The target is a bacterial Pleckstrin homology domain-containing protein from Bacillales.

Target sequence: MKQIAVQPYYKIEREITGREQKYLTDEREMVLYEDRLITHRREFPLCDIFDMSYRKLGAGEGLFYLHTSKGVFSYTIRKDPTRFIRAFKENGPKRQQTGTYRY

Starting nanobody, numbered sequentially along its chain: EVQLLESGGGEVQPGGSLRLSCAASGFTISSYWMSWYRQAPGKQREWVSTIDSGGDTTYAESVKGRFTISRDNAKNTLYLQMSSLRAEDTAVYYCARLDEIPDDEPVYNPTVWGQGTLVTVKP

In silico complex, binder last:
């Protein structure tokens, strides 16, 4: 399947083992294909995705939101997602019956 | 009992404005992510806007710059200010409360819906 765009994201996990507490960074990617978007845990047909948005936080971090028929998924990012969101929107006008795009 | 009640819909000319209200009862609106959705006749329900529990807002591209979501925590009420209305904005508008589903990649799902308020933009 042809990759159209890739957006890195991450998750900080707290690990507690007996008397220790550790924080681990799990580096992940979401990949946009022609007909779907795949994250570490999930696969979304593009027809189920209404829109994408993001909000910058301080220190080069941001929150990326995936607005879907199943809810809003939240991802922590460091790379500006503008190109990724643009790729999604340019790939999406034919999905008007299942998303937020209109003629 | 948890309830959402929309009001403020009606008929309006193109280019006009309306403010929708969503009165919440049975829970504190500022503790939840809240959204507006809309459904035009014969179409699937689509997302319009979200305000998260921290007060940050997001909008669908089709309404960005024209619609503003806000809330009044003292009145426990969500609002949608709509401006520069177009015929394609005609729909039943719903407010929704989103609940967080704990998961490895968290999700906020609409779990409580209002009954909706009709907005008609005349051609």
């Amino acid at each position: 399947m042809k990759q159209i765009a890739v957006q890195p994201y991450y998750k900080i996990e707290r690990e507690i083992t007996g008397r220790e507490q550790k924080y681990l960074t799990d580096e992940r990617e979401m990949v946009l294909y022609e007909d779907r978007l795949i994250t570490h845990r999930r696969e979304f047909p593009l027809c189920d995705i209404f829109d994408m948005s993001y909000r910058k936080l301080g220190a080069g971090e941001g929150l990326f939101y995936l607005h879907t028929s199943k809810g809003v998924f939240s991802y922590t990012i460091r790379k500006d997602p503008t190109r990724f969101i643009r790729a999604f929107k340019e790939n999406g006008p034919k999905r008007q019956q299942t998303g937020t795009y209109r003629y | 009992e948890v309830q959402l009640l929309e009001s403020g819909g009606g008929e309006v000319q193109p280019g006009g404005s309306l403010r929708l209200s969503c009165a919440a009862s049975g829970f504190t609106i500022s503790s939840y992510w809240m959204s507006w959705y809309r459904q035009a006749p014969g179409k699937q329900r689509e997302w319009v806007s979200t305000i998260d529990s921290g007060g940050d807002t997001t909008y669908a591209e089709s309404v960005k710059g024209r619609f503003t979501i806000s809330r009044d925590n003292a009145k426990n009420t969500l609002y949608l200010q709509m401006s520069s209305l177009r015929a394609e904005d005609t729909a039943v508008y719903y407010c929704a409360r989103l609940d967080e589903i704990p998961d490895d990649e968290p999700v906020y799902n609409p779990t409580v819906w209002g009954q909706g308020t009709l907005v008609t933009v005349k051609p």

All structures and outcomes here come from comparing computer predictions of the complex, and none has been measured.

What happens if the binder's CDR3 loop takes D104Y and E105D together? D104 forms salt bridges with target K11, R28 and R41, while E105 pairs with R28 and hydrogen-bonds to target Y9 and T39. The variant ranks far worse than the starting design, which remains the current lead. No reliable pose emerges. Either the lost charge at 104 or the shorter reach at 105 could be responsible.

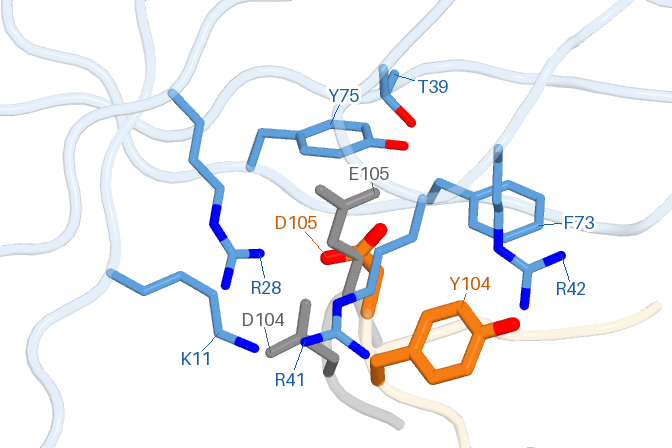
D104Y and E105D near target K11, R28, T39 and R41, with old side chains in gray, new ones in orange and target residues in blue. The close-ups each come from a single predicted structure, whose polar contacts are dashed; the description keeps to bonds found in a majority of the models.

How does W33Y fare in CDR1, where the tryptophan rests against target Y65 and V72? It is predicted to diminish binding and is set aside. The binder's placement becomes uncertain, which suggests that an aromatic ring alone is not enough and that the side chain's particular fit matters.

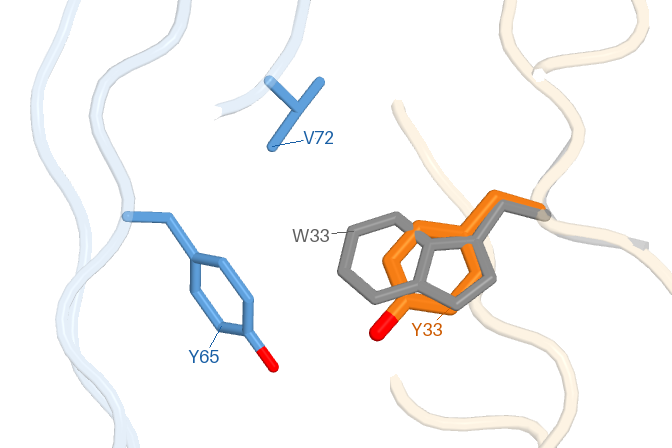
W33Y beside target Y65 and V72.

In CDR3, V107 leans on target F73, so what does V107M do? It ranks about the same, and valine stays. Methionine also meets F73, and binder K43 picks up a contact with target Y101. The phenyl ring seems to accept either nonpolar neighbor.

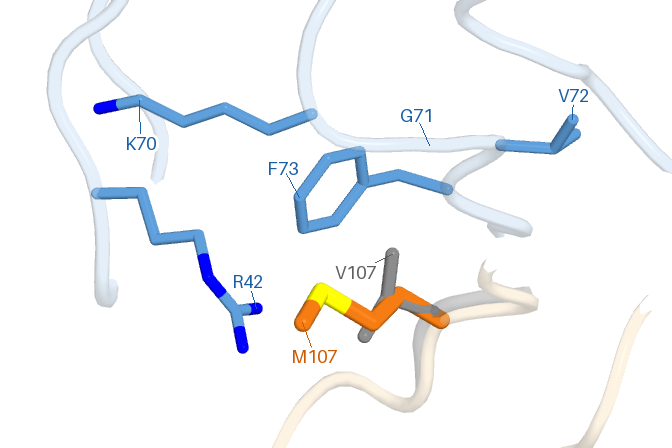
V107M with target G71, V72 and F73.

What about combining D56Y and Y59R in CDR2 with Y108S in CDR3? D56 forms a salt bridge with target R55, Y59 grazes target D51, and the backbone of Y108 hydrogen-bonds to that of target V72. This round is predicted to destabilize the complex severely and is dropped. With no dependable structure to inspect, the loss cannot be assigned to any one change.

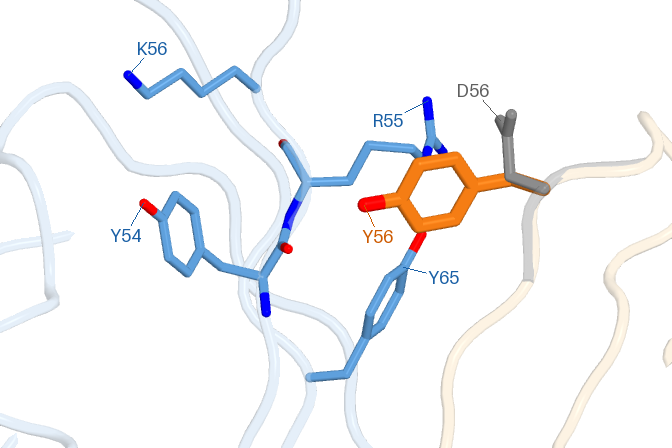
D56Y near target Y54, R55 and Y65, with the variant laid onto the earlier design's pose.

What does D104Y do alone, replacing the aspartate that sits among target K11, R28 and R41? The variant is far less likely to bind, by the model, so aspartate stays. It has no convincing pose, probably because a bulky, neutral ring cannot replace a compact negative charge in this basic patch.

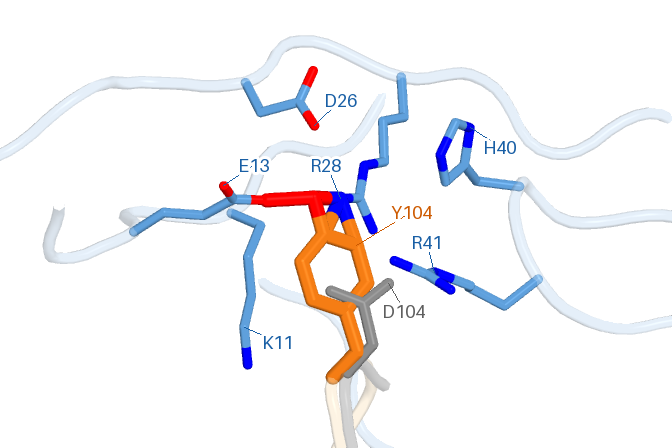
D104Y among target K11, E13, R28 and R41.

And what of its neighbor, with E105Y? Besides its salt bridge and hydrogen bonds, the glutamate lies against target Y9, R41 and Y75. The change ranks far worse and is not kept. No trustworthy contacts can be read, but tyrosine presumably cannot reproduce the carboxylate's polar network and may crowd the site.

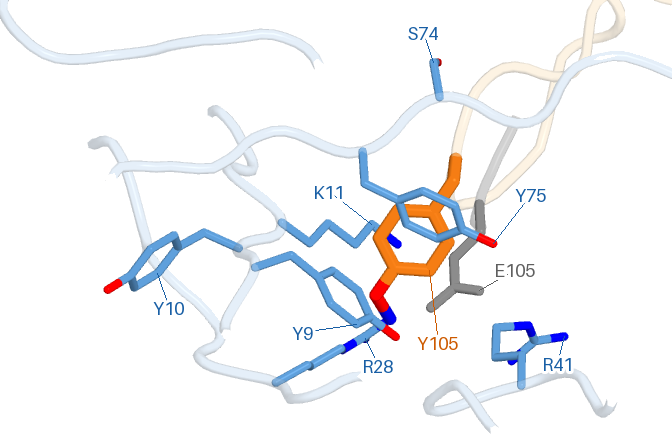
E105Y with target Y9, R28, R41 and Y75.

How do D103Q, E105S and V107Y work together in CDR3? D103 pairs with target R42, E105 with target R28, and V107 touches target F73. The set is predicted to diminish binding sharply, leaving the current lead in place. The binding geometry is unresolved. Removing acids that face arginines is a plausible cause, though the larger residue at 107 may contribute.

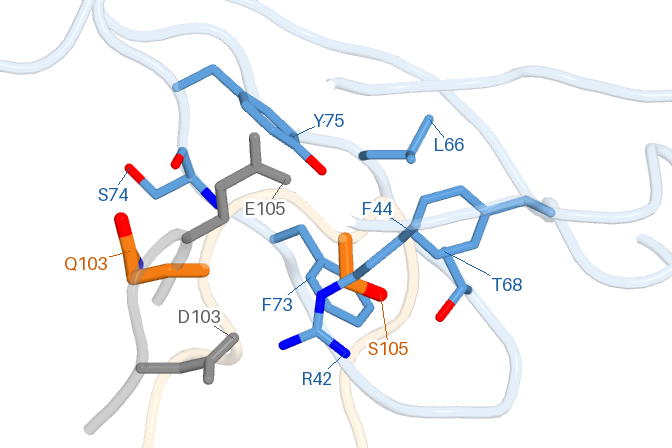
D103Q and E105S near target R42, F73 and Y75, with the variant superposed on the earlier design's pose.

What follows from T58H in CDR2 plus P106F in CDR3? T58 sits against target S53 and Y65, and P106 shares a backbone hydrogen bond with target S74. The pair ranks worse and is discarded. The model cannot place this binder with confidence. Losing proline may loosen the loop, but this round does not separate the changes.

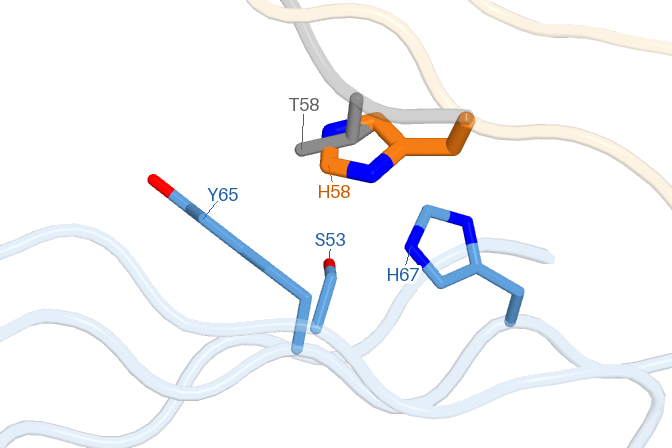
T58H beside target S53, Y65 and H67.

What if D103Q and E105N put amides in place of the acids facing target R42 and R28? The complex is predicted to be greatly destabilized, and both acids stay. No clear pose results. Amides can still hydrogen-bond, so the likely deficit is charge, perhaps along with the shorter reach of asparagine.

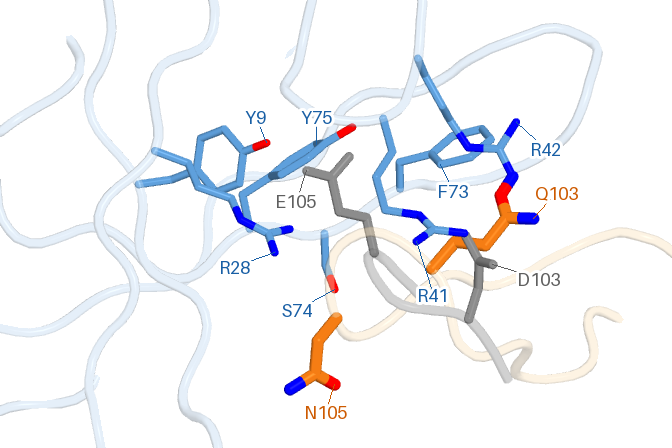
D103Q and E105N with target Y9, R28, R41 and R42.

Where does D104Q with P106F land, given the aspartate's salt bridges and the proline's backbone link to target S74? By the model, it is much less likely to bind, and neither change is retained. Its contacts are uncertain. Lost charge and altered loop shape could each play a part.

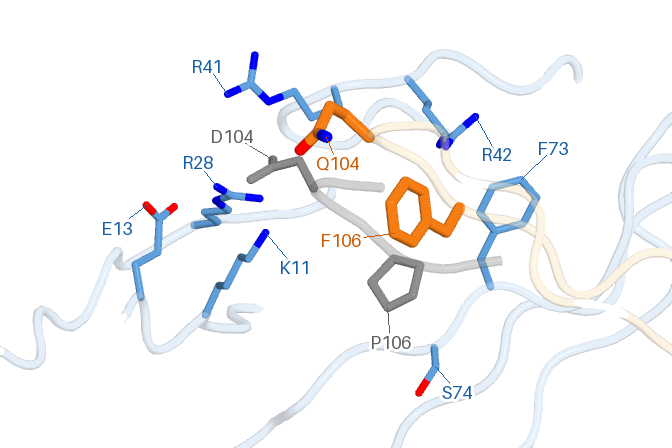
D104Q and P106F near target K11, R28, R41 and S74, with the variant placed on the earlier design's pose.

Since P106 meets target S74 through its backbone, what does P106A alone do? It ranks worse, so proline remains. The variant lacks a dependable pose, even though alanine offers the same backbone carbonyl. Proline's ring probably helps hold CDR3 in a shape that matches the target strand.

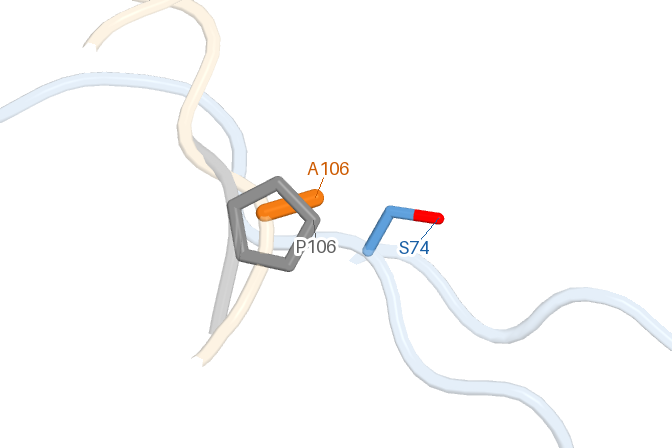
P106A next to target S74.

What comes of D56G and T58H in CDR2, joined by N109I in CDR3? D56 pairs with target R55, T58 touches target S53 and Y65, and N109 only brushes target K70 and G71. The combination is predicted to boost binding and becomes the current lead. G56 makes no lasting contact, H58 rests on target H67, and I109 stays at the margin, while binder D104 loses its salt bridge to target K11. These contacts do not readily explain the gain. Glycine may let CDR2 settle more comfortably, but this round isolates none of the changes.

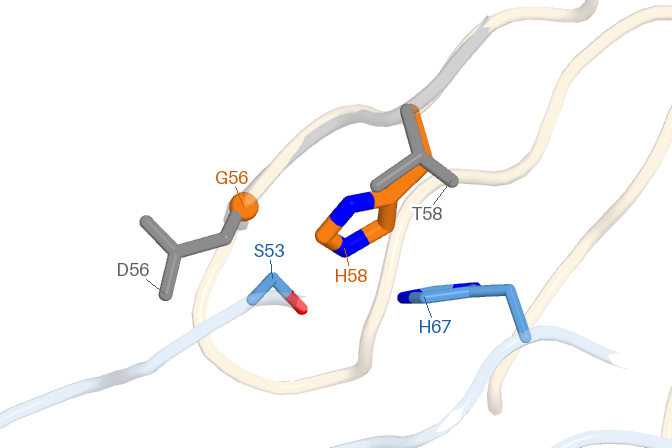
D56G and T58H with target S53 and H67, with the old binder laid onto the new pose.

With H58 now against target H67, how does H58Q compare? Predicted binding is essentially unchanged, and histidine is kept. Glutamine hydrogen-bonds to target S53 and touches target Y65. Elsewhere, binder D104 regains target K11, and binder E46 and L98 meet target F50 and V72, while binder V107 leaves target G71. Position 58 seems to allow different polar solutions.

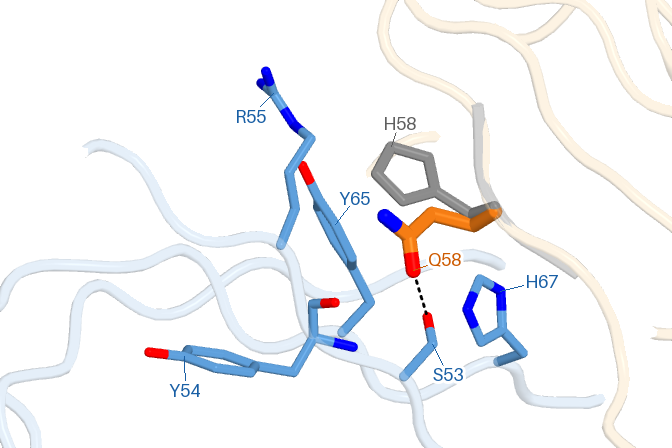
H58Q near target S53, Y65 and H67, with the old binder superposed on the new pose.

What is the effect of E100L, at a CDR3 position with no persistent target contact? It is predicted to stabilize the complex and joins the current lead. Leucine makes no steady contact either, but binder E105 gains a hydrogen bond to the backbone of target R41. The benefit is probably indirect: removing a charge from this very acidic loop may ease internal repulsion or favor its bound shape.

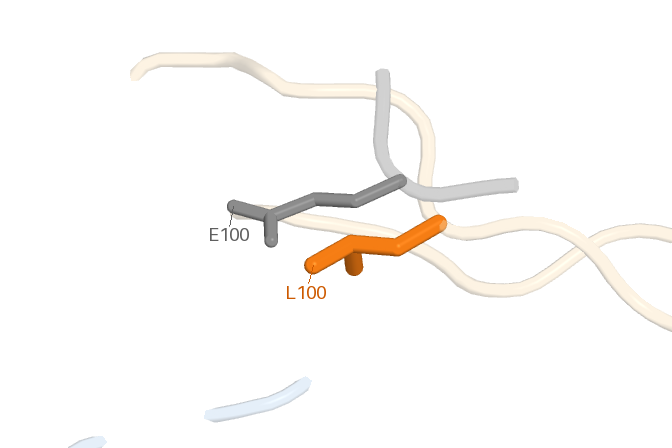
E100L, with no target residue close enough to be drawn.

How do I29V and W33M play out in CDR1? I29 has no regular partner on the target, whereas W33 lies on target Y65 and V72. The pair ranks better, and both are carried forward. V29 remains out of contact, and M33 keeps the tryptophan's partners. Binder D52 gains a salt bridge to target R55 and a hydrogen bond to Y65, binder E46 meets target F50, and binder H58 leaves target H67. Flexible methionine may fit this surface better than either tryptophan or tyrosine, although I29V could share the credit.

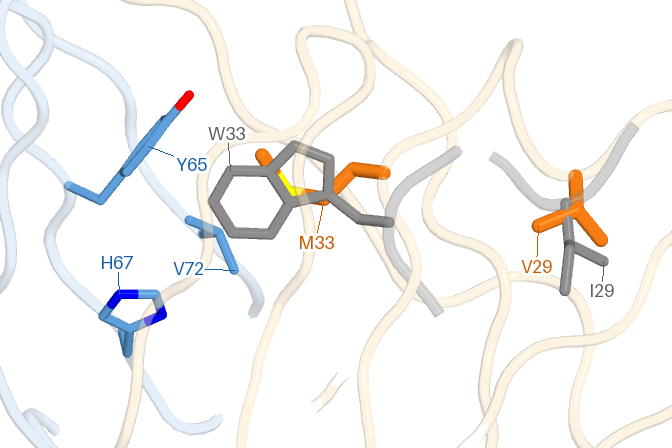
I29V and W33M with target Y65, H67 and V72.

What does I109V change, where the binder's isoleucine skims target K70 and G71? It ranks level with the current lead, which keeps isoleucine. Valine brushes only K70, and such a peripheral contact apparently matters little.

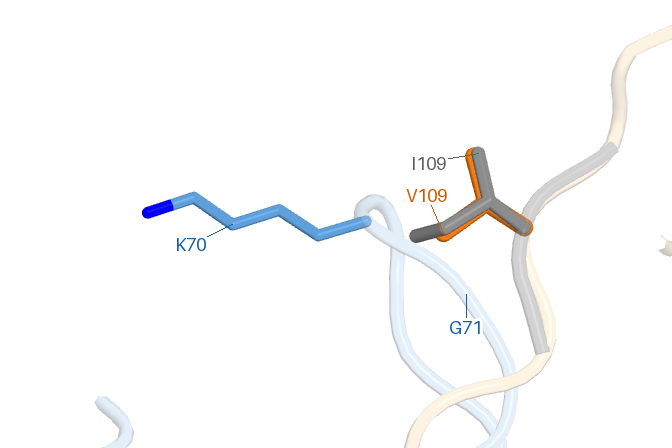
I109V beside target K70 and G71.

What happens when G56D returns aspartate to CDR2, where glycine now lightly touches target R55? It is predicted to diminish binding greatly, so glycine stays. The aspartate lies against R55 and restores the salt bridge, but binder D52 loses its hydrogen bond to target Y65, and the backbone of binder E105 loses one to target R42. Relief of a like-charge contact between binder E61 and target D51 does not make up for this. Aspartate may compete with D52 for R55 or strain the loop, costing more than its salt bridge supplies.

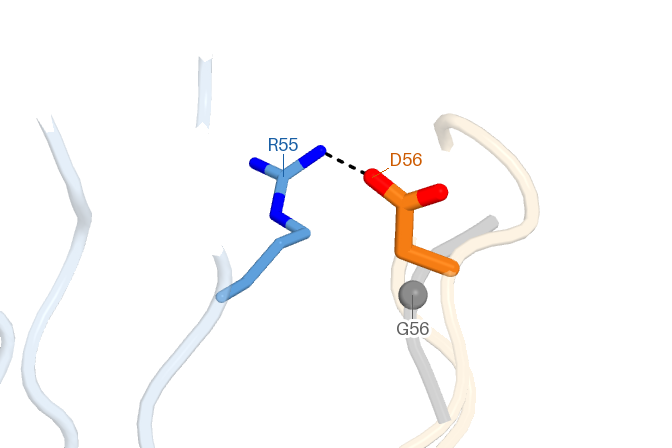
G56D next to target R55.

How does G54R in CDR2 fare alongside D104Q and Y108M in CDR3? G54 grazes target R55, D104 forms salt bridges with target R28 and R41, and Y108 bonds to the backbone of target V72. The variant ranks far worse and is not adopted. R54 just reaches target R55 and L57, and M108 keeps the backbone bond while adding contact with V72. Q104 still touches target K11 and R41 and hydrogen-bonds to R28, and binder E105 gains a bond to the backbone of target H40. The lost salt bridges are the likeliest cause, in line with the other replacements at 104, though the accompanying changes may contribute.

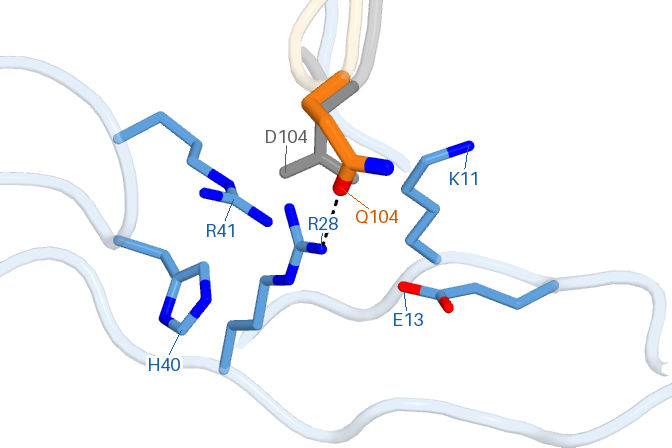
D104Q among target K11, R28, H40 and R41.

The best design overall carries I29V, W33M, D56G, T58H, E100L and N109I. It ranks far better than the start, and its interface is predicted with confidence.

Its sequence is: EVQLLESGGGEVQPGGSLRLSCAASGFTVSSYMMSWYRQAPGKQREWVSTIDSGGGTHYAESVKGRFTISRDNAKNTLYLQMSSLRAEDTAVYYCARLDLIPDDEPVYIPTVWGQGTLVTVKP

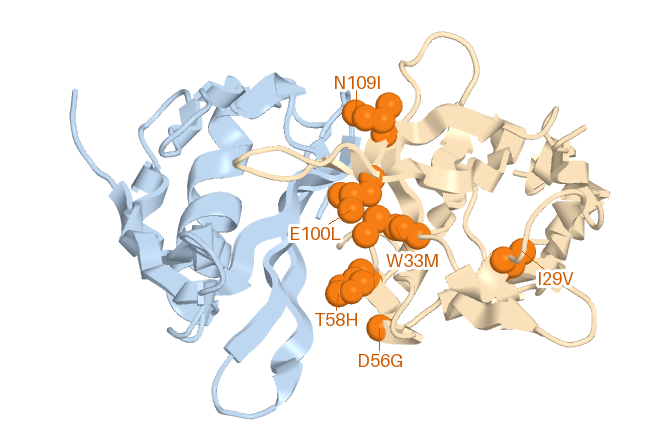
The whole final complex, with the target in pale blue, the binder in pale orange and side chains that differ from the start as orange spheres.

Above all, the predictions favor an acidic stretch of CDR3 facing the target's basic patch. Binder D104 pairs with target R28 and R41, while binder E105 reaches target R28, Y9 and T39. Every variant that replaces either ranks far worse. Binder D103 pairs with target R42, although it is never changed alone. Next to these, the predictions favor proline at 106, whose backbone joins that of binder Y108 in bonding to the target strand at S74 and V72. Valine or methionine at 107 can cover target F73. Negative charge is not favored throughout the loop, since leucine outranks glutamate at 100.

Elsewhere on the binder, the predictions favor methionine at 33 against target Y65 and V72, at least when paired with V29, and glycine at 56, with D52 engaging target R55 and Y65. Histidine and glutamine serve about equally at 58, as do isoleucine and valine at 109. Framework residues E46, W47 and E61 complete the modelled interface around target F50, D51, H67 and K89, but no round tests them. The changes to avoid are neutral or bulky replacements at 104 and 105, loss of proline at 106, tyrosine at 33 and aspartate at 56, however attractive its salt bridge looks.